The target is inorganic pyrophosphatase Ppa from Desulfobacterales.

Target sequence: MTTSLLIKQTTTLEIEAFKRPKDIRVLKQTHVAFSGAPRKHWHDISKVILVADPFSRATFYYEFRLEDIDFIQEQPNLINDENEIIPIVRVWVKKRSVAIRCTPFIVDEMI

Starting minibinder: DEYRERLLELIRRGDREGFYRYMEEMVEEQGYPRLAAAEYDNLVNMAFSFYETGYMTSEAKLRQLVDFVLSELQ

The two are predicted to dock like this:
């Protein structure tokens, strides 16, 4: 089972627990924003997965700790060529925190 | 509208580096808040992944993708 398939099988992250900031400009001073399709981590409830392309088996994704995220902002949905809806969020992650960026690849002899 | 057409062209050419640099130039020219390199990388990875997987390749969908990128830069 690929990482992309595991991500598709997880439940949607509940984002209402994150409070809206009064001033986004203040947030920009202390945080960096990442956009993508949100997913729960497959076994660690303290983490969240942010997927660049939920339809790809080899998509980029980020792994952030929930404690490092102070705001999750809903963005307009994207709609693919087959009219499937792609919910997108923007997560505001504390600067200087540690996160993982993963670039899966398809294993073959000519990479 | 010039920004949209240029970003569309860069996606179709597969020019990730050019897409990155053009976003930087646009942010500076328009006076938008400066972004971290990781924020630009995030947008490049999203845009090119959707196009390269073949799910957002029609003219209308590519324009939607570019409009999304533009909204993220503001």
């Amino acid at each position: 089972m690929t990482t992309s398939l595991l991500i598709k099988q997880t439940t949607t992250l509940e984002i209402e627990a994150f409070k809206r900031p009064k001033d986004i400009r203040v947030l920009k001073q202390t945080h960096v924003a990442f956009s993508g399709a949100p997913r729960k981590h497959w076994h660690d409830i303290s983490k969240v997965i942010l997927v660049a392309d939920p339809f790809s088996r080899a998509t980029f994704y980020y792994e952030f700790r929930l404690e490092d995220i102070d705001f999750i902002q809903e963005q307009p949905n994207l709609i693919n060529d087959e009219n499937e809806i792609i919910p997108i969020v923007r997560v505001w992650v504390k600067k200087r925190s540690v996160a993982i960026r993963c670039t899966p690849f398809i294993v073959d002899e000519m990479i | 509208d010039e920004y949209r057409e240029r970003l569309l062209e860069l996606i179709r050419r597969g020019d990730r580096e050019g897409f990155y640099r053009y976003m930087e130039e646009m942010v500076e020219e328009q006076g938008y808040p400066r972004l971290a390199a990781a924020e630009y990388d995030n947008l490049v990875n999203m845009a090119f992944s959707f196009y390269e997987t073949g799910y957002m390749t029609s003219e209308a969908k590519l324009r939607q993708l570019v409009d999304f990128v533009l909204s993220e830069l503001q």

Nothing here was measured: all structures and effects on binding are a model's predictions.

The first mutant carries Glu72→Gln in the binder's helix 4, and its predicted affinity is higher. Glutamine keeps the hydrogen bonds to target Ser35 and Gln75, while the salt bridge to target Arg90 gives way to a backbone hydrogen bond. The position seems to need a polar group more than a charge. This mutant becomes the parent, the design on which further swaps are made.

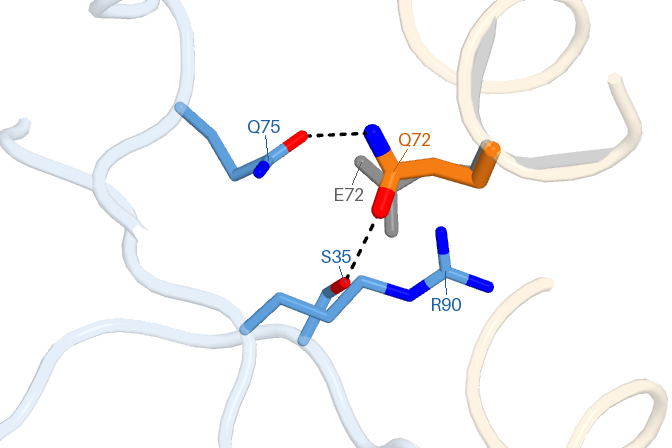
Glu72→Gln beside target Ser35, Gln75 and Arg90, with the old side chain gray, the new one orange and target residues blue. Here and below, any dashes link polar atoms that lie close in one sampled model; a bond that most other predictions lack is treated as absent in the text.

Phe50→Leu/Lys61→Ser, in helices 3 and 4, is a far better predicted binder. Phenylalanine spreads across target Ala52, Asp53, Pro54, Leu78 and Ile86, whereas leucine meets only Ala52 and Asp53. Serine replaces lysine's contacts along the target's Ile79–Asn83 stretch with a hydrogen bond to Asp81. Binder Asn42 also gains a hydrogen bond to target Tyr62, and binder Met46 settles against target Gly36 and Ala52. Smaller side chains may let the helices seat better, though neither swap can be credited alone. Both are carried forward.

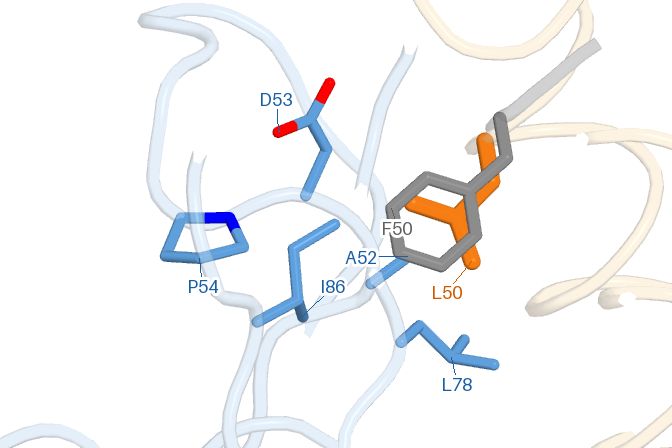
Phe50→Leu with target Ala52, Asp53, Pro54, Leu78 and Ile86.

With Glu39→Phe in helix 3, predicted affinity is lower. Glutamate lies against target Val32; the ring instead contacts Ala33 and Phe34 on the same strand, and binder Asn42 loses its hydrogen bond to target Tyr62. The added bulk may disturb the neighboring polar fit. The parent stays.

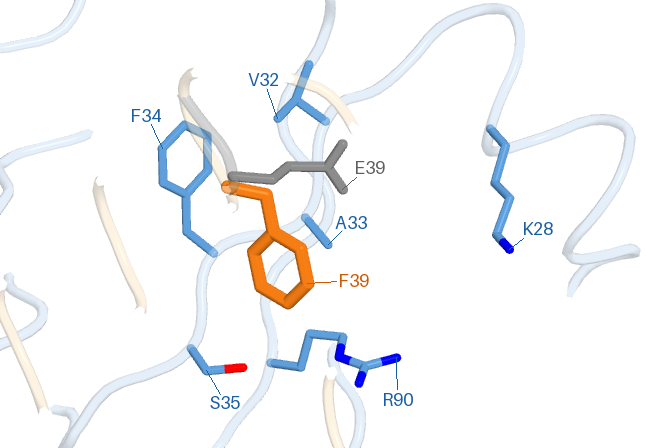
Glu39→Phe near target Val32, Ala33 and Phe34.

Met56→His/Ser61→Arg, changing helix 4 and the loop before it, underperforms badly in silico. Methionine rests on target Asn80, but histidine finds no lasting partner. Arginine forms a salt bridge with target Asp81 and hydrogen bonds to the backbone of target Ile79 and Asn80. These additions apparently fail to offset the mutant's costs, and neither swap is kept.

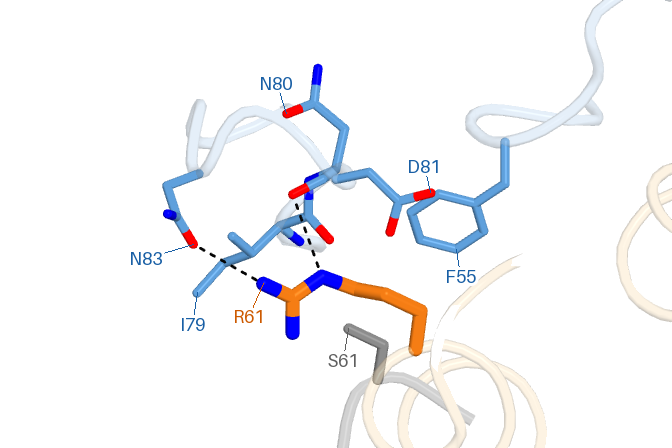
Ser61→Arg with target Phe55, Ile79, Asn80, Asp81 and Asn83.

Pro33→Ile/Leu50→Met, in helix 3 and the loop preceding it, is a much poorer predicted binder. Isoleucine loses proline's faint contact with target Lys28. Methionine leaves target Ala52 and Asp53 for Phe55 and Leu78, and the binder docks differently. Either a longer side chain at 50 or a loop freed of proline's rigidity could be responsible.

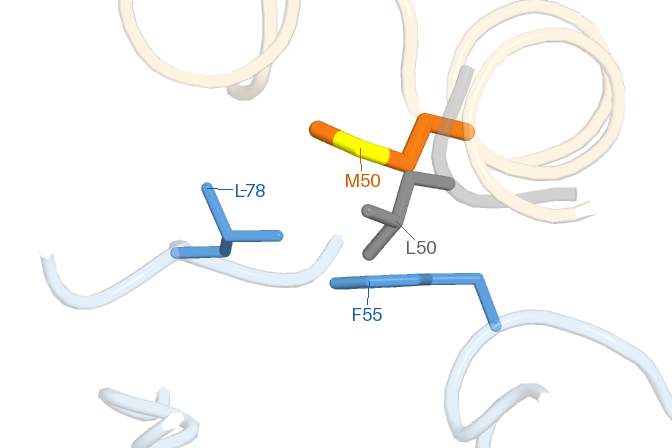
Leu50→Met near target Phe55 and Leu78, with the old binder laid onto the new pose.

Ser61→Arg on its own lowers predicted affinity. Arginine hydrogen-bonds to target Asn83 and the backbone of Ile79 and Asn80, but serine's bond to target Asp81 disappears, as does that between binder Asn42 and target Tyr62. A short side chain seems to fit better despite touching less. The drop is smaller than with Met56→His/Ser61→Arg, suggesting that histidine adds a cost of its own.

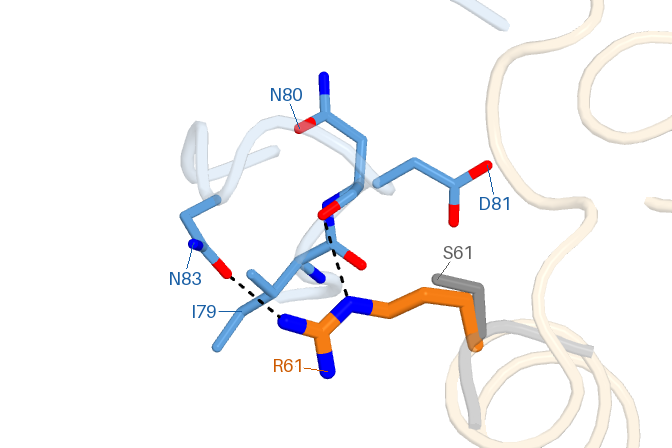
Ser61→Arg with target Ile79, Asn80, Asp81 and Asn83.

For Asn42→Tyr/Met46→Glu/Gln72→Val, spanning helices 3 and 4, predicted affinity is far lower. The binder can no longer be placed reliably, so only the old contacts offer clues. In the parent, Asn42 hydrogen-bonds to target Tyr62 and the Ser35 backbone, Met46 covers target Gly36 and Ala52, and Gln72 bonds to target Ser35 and Gln75. Crowding, a charge on a nonpolar patch and lost hydrogen bonds could all contribute.

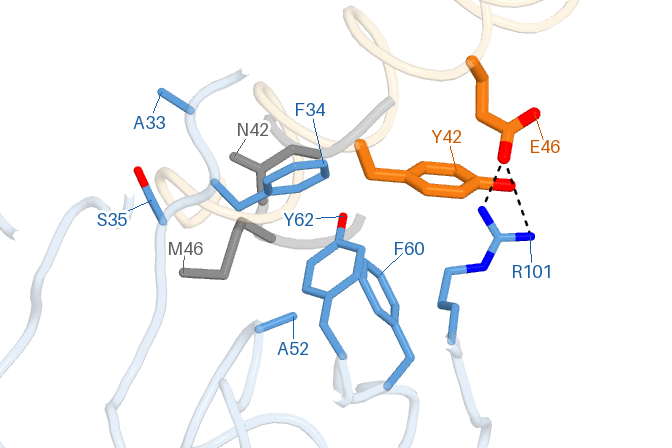
Asn42→Tyr/Met46→Glu near target Phe34, Ser35, Ala52 and Tyr62.

Leu8→Val/Pro33→Glu leaves predicted affinity about the same. Binder position 8, in helix 1, engages the target with neither side chain. The new loop glutamate forms a salt bridge with target Lys28, but a peripheral ion pair may gain little in competition with water. The parent is retained.

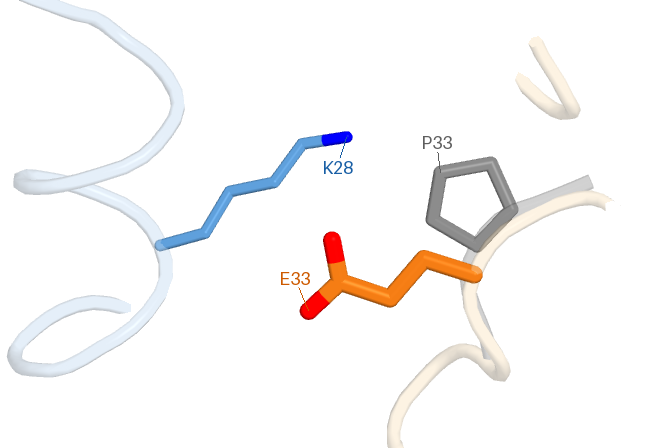
Pro33→Glu beside target Lys28.

Leu35→Ile, in the same loop, roughly matches the parent in silico. Leucine only grazes target Lys28, and isoleucine makes no persistent contact, so little seems to be at stake. A new salt bridge between binder Glu39 and target Arg90 brings no evident benefit, and the swap is dropped.

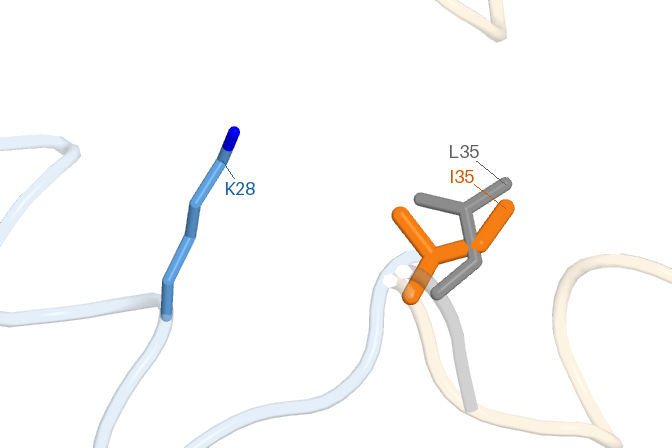
Leu35→Ile beside target Lys28.

Pro33→Gln/Leu50→Ile/Tyr55→Phe, covering helix 3 and both flanking loops, is a poorer predicted binder. Glutamine gains a hydrogen bond to target Lys28, while isoleucine keeps target Ala52 but loses Asp53. The new phenylalanine preserves the backbone bond to target Asp81 and trades contact with target Glu82 for target Phe55. Branching close to the helix backbone or a missing hydroxyl near acidic residues might hurt, but the effects cannot be separated.

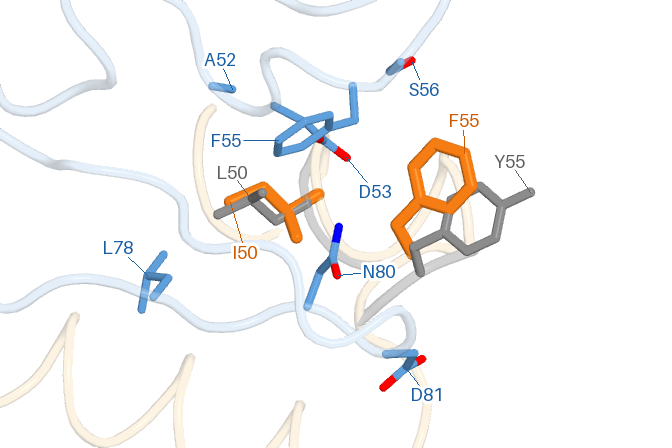
Leu50→Ile/Tyr55→Phe near target Ala52, Asp53, Phe55, Asn80 and Asp81.

The helix 3 mutant Ala38→Leu/Leu50→Arg underperforms in silico. Either residue at 38 touches target Phe34. Arginine pairs with target Asp53, but the binder shifts, its Thr53 loses a hydrogen bond to that same aspartate, and its Met46 leaves target Gly36. The salt bridge may come at the expense of the existing fit.

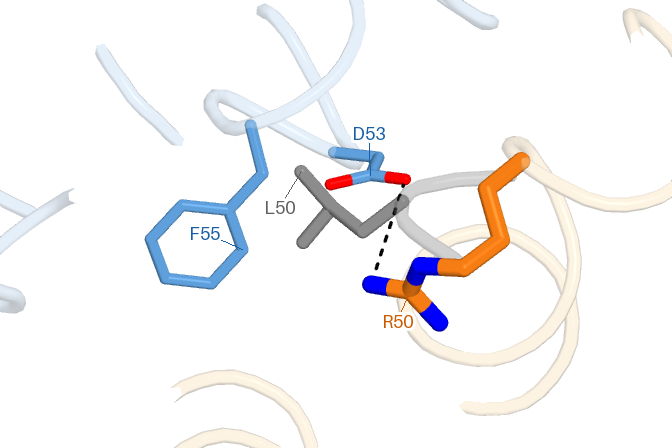
Leu50→Arg near target Asp53 and Phe55, with the old binder laid onto the new pose.

With Ala36→Ser/Ala38→Gln/Tyr55→Arg, in helix 3 and its flanking loops, predicted affinity is higher. Serine just brushes target Val32, and glutamine stays on target Phe34. Arginine keeps tyrosine's contacts with target Asn80, Asp81 and Glu82, adding a salt bridge to target Asp53 and a hydrogen bond to the backbone of target Phe55. A positive charge between these acidic loops is a plausible explanation, although no swap is isolated. This mutant is the new parent.

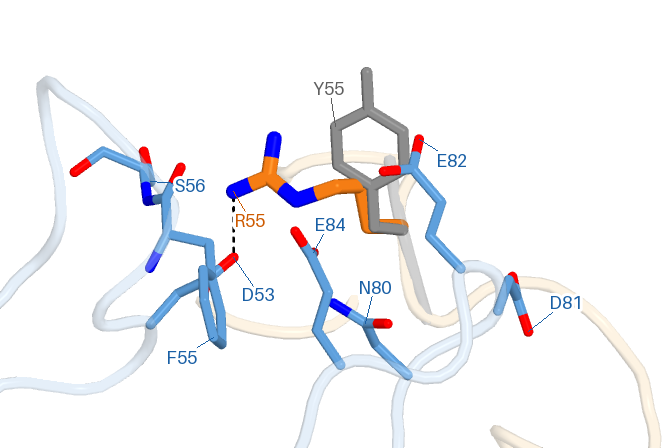
Tyr55→Arg among target Asp53, Phe55, Asn80, Asp81 and Glu82.

Met56→Trp/Leu65→Val is a comparable predicted binder. From its loop, tryptophan reaches beyond target Asn80 to Leu78, Ile79 and Ile86. In helix 4, valine loses leucine's light touch on target Leu78, and binder Gln64 also parts from that residue. A gain and a loss may cancel, or both may be small. Neither swap is adopted.

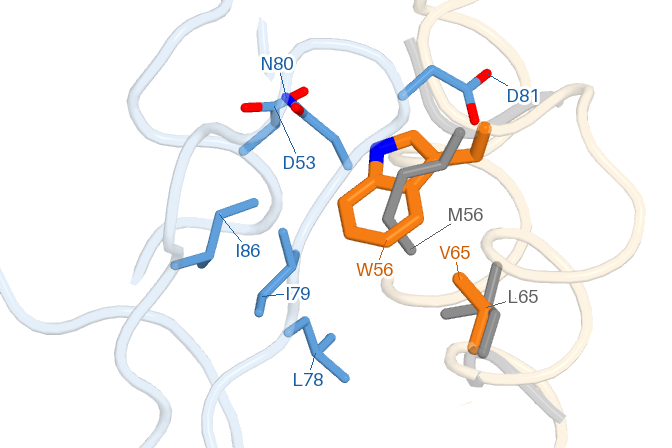
Met56→Trp/Leu65→Val near target Leu78, Ile79, Asn80 and Ile86.

Leu65→Ala sharply lowers predicted affinity. Leucine hardly reaches target Leu78, so losing that contact does not explain so large a drop. Farther away, binder Asn42 loses target Tyr62 and binder Leu50 loses target Ala52. Leucine may brace the binder's helices in the arrangement that the interface needs.

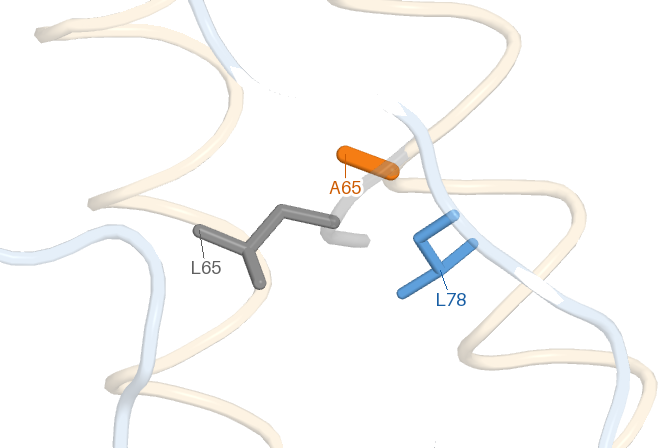
Leu65→Ala beside target Leu78.

Gln38→Asn/Glu39→Asp/Arg55→Tyr is a far poorer predicted binder, and its position on the target is uncertain. The helix 3 swaps shorten side chains that lie on target Phe34 and Val32, while the loop swap removes the charge paired with target Asp53. Earlier parents dock with Tyr55, so the shortened pair is suspect, perhaps also because asparagine and aspartate favor helices less.

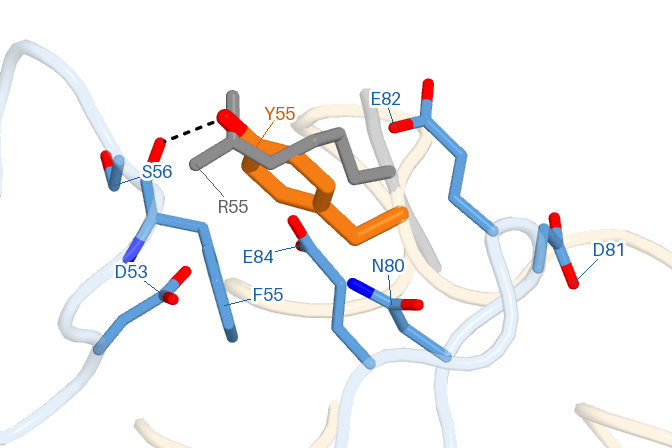
Arg55→Tyr with target Asp53, Phe55, Asn80, Asp81 and Glu82.

Predicted affinity is essentially unchanged by the loop swaps Ser36→Arg/Arg55→Lys. Position 36 goes from skimming target Val32 to sitting near the like charge of target Lys95, without an obvious penalty. Lysine gives up the salt bridge to target Asp53 and pairs with target Glu82 and Glu84 instead. The parent stays.

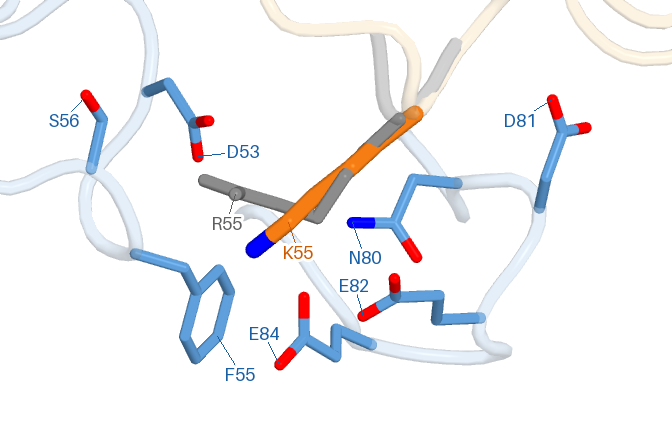
Arg55→Lys among target Asp53, Asp81, Glu82 and Glu84.

Arg55→Lys alone performs on a par with the parent in silico. Lysine again switches from target Asp53 to Glu82 and Glu84 while keeping the backbone bond to Asp81. This suggests that a positive charge here can use either acidic loop, and that the accompanying swap in the previous mutant matters little. Arginine is retained.

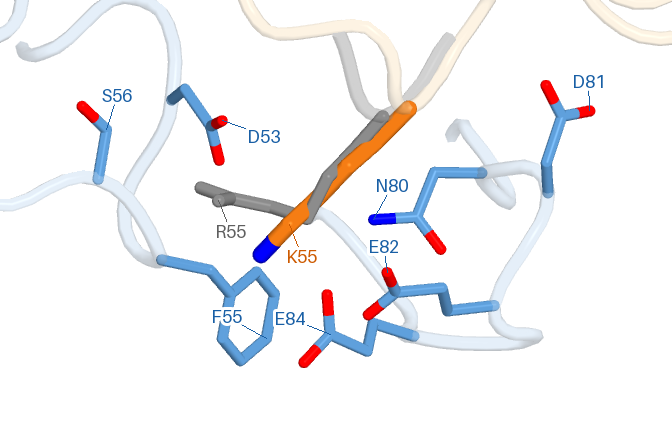
Arg55→Lys with target Asp53, Asn80, Asp81, Glu82 and Glu84.

Asp41→Arg/Met56→Gly, in helix 3 and the following loop, underperforms by a wide margin in silico. Aspartate lightly contacts target Tyr62 and Arg101, and its replacement puts a positive charge beside that arginine. Glycine gives up the contact with target Asn80 and may loosen the loop. Repulsion and flexibility are both plausible costs, and the mutant is discarded.

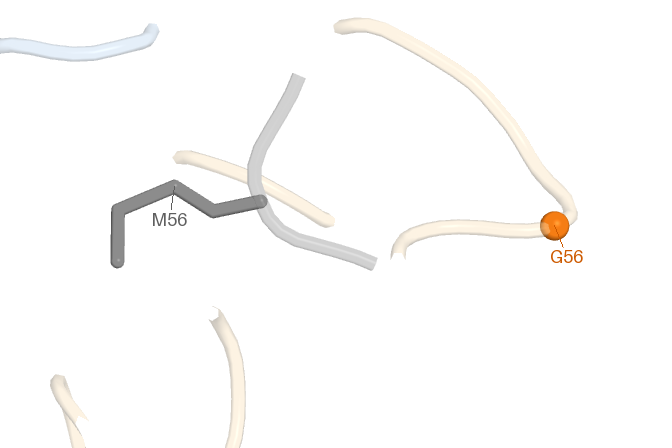
Met56→Gly with the old binder laid onto the new pose and no target residue close enough to draw.

The best design overall carries Ala36→Ser/Ala38→Gln/Phe50→Leu/Tyr55→Arg/Lys61→Ser/Glu72→Gln. It is a far better predicted binder than the starting design, and its interface is modelled with confidence.

Final sequence: DEYRERLLELIRRGDREGFYRYMEEMVEEQGYPRLSAQEYDNLVNMAFSLYETGRMTSEASLRQLVDFVLSQLQ

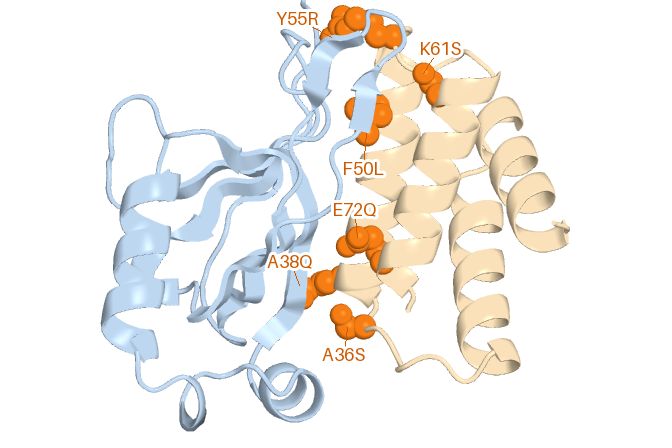
The final complex, with the target pale blue, the binder pale orange and side chains that differ from the start as orange spheres.

Along binder helix 3, the predictions favor fairly long polar residues at 38 and 39 against target Phe34 and Val32, and asparagine at 42 to hydrogen-bond with target Ser35 and Tyr62. Moderate hydrophobic side chains, methionine at 46 and leucine at 50, cover the patch around target Ala52, and threonine at 53 bonds to target Asp53. Several of these preferences rest on combined swaps or on contacts alone.

In the following loop and helix 4, the predictions favor arginine or lysine at 55 between the target's acidic loops, and a substantial hydrophobic residue at 56 against target Asn80. Target Asp81 is held by the binder's loop backbone and its serines at 58 and 61. Binder Gln64 and Phe68 cover target Leu78, leucine at 65 probably supports the fold, and a neutral amide at 72 bonds to target Ser35 and Gln75.

The predictions disfavor phenylalanine at binder position 39, arginine at 61 and alanine at 65. Less certainly, they argue against shortening 38 and 39, placing a positive charge at 41, replacing Asn42, Met46 or Leu50, and putting histidine or glycine at 56. Extra contacts with target Lys28 show no predicted benefit.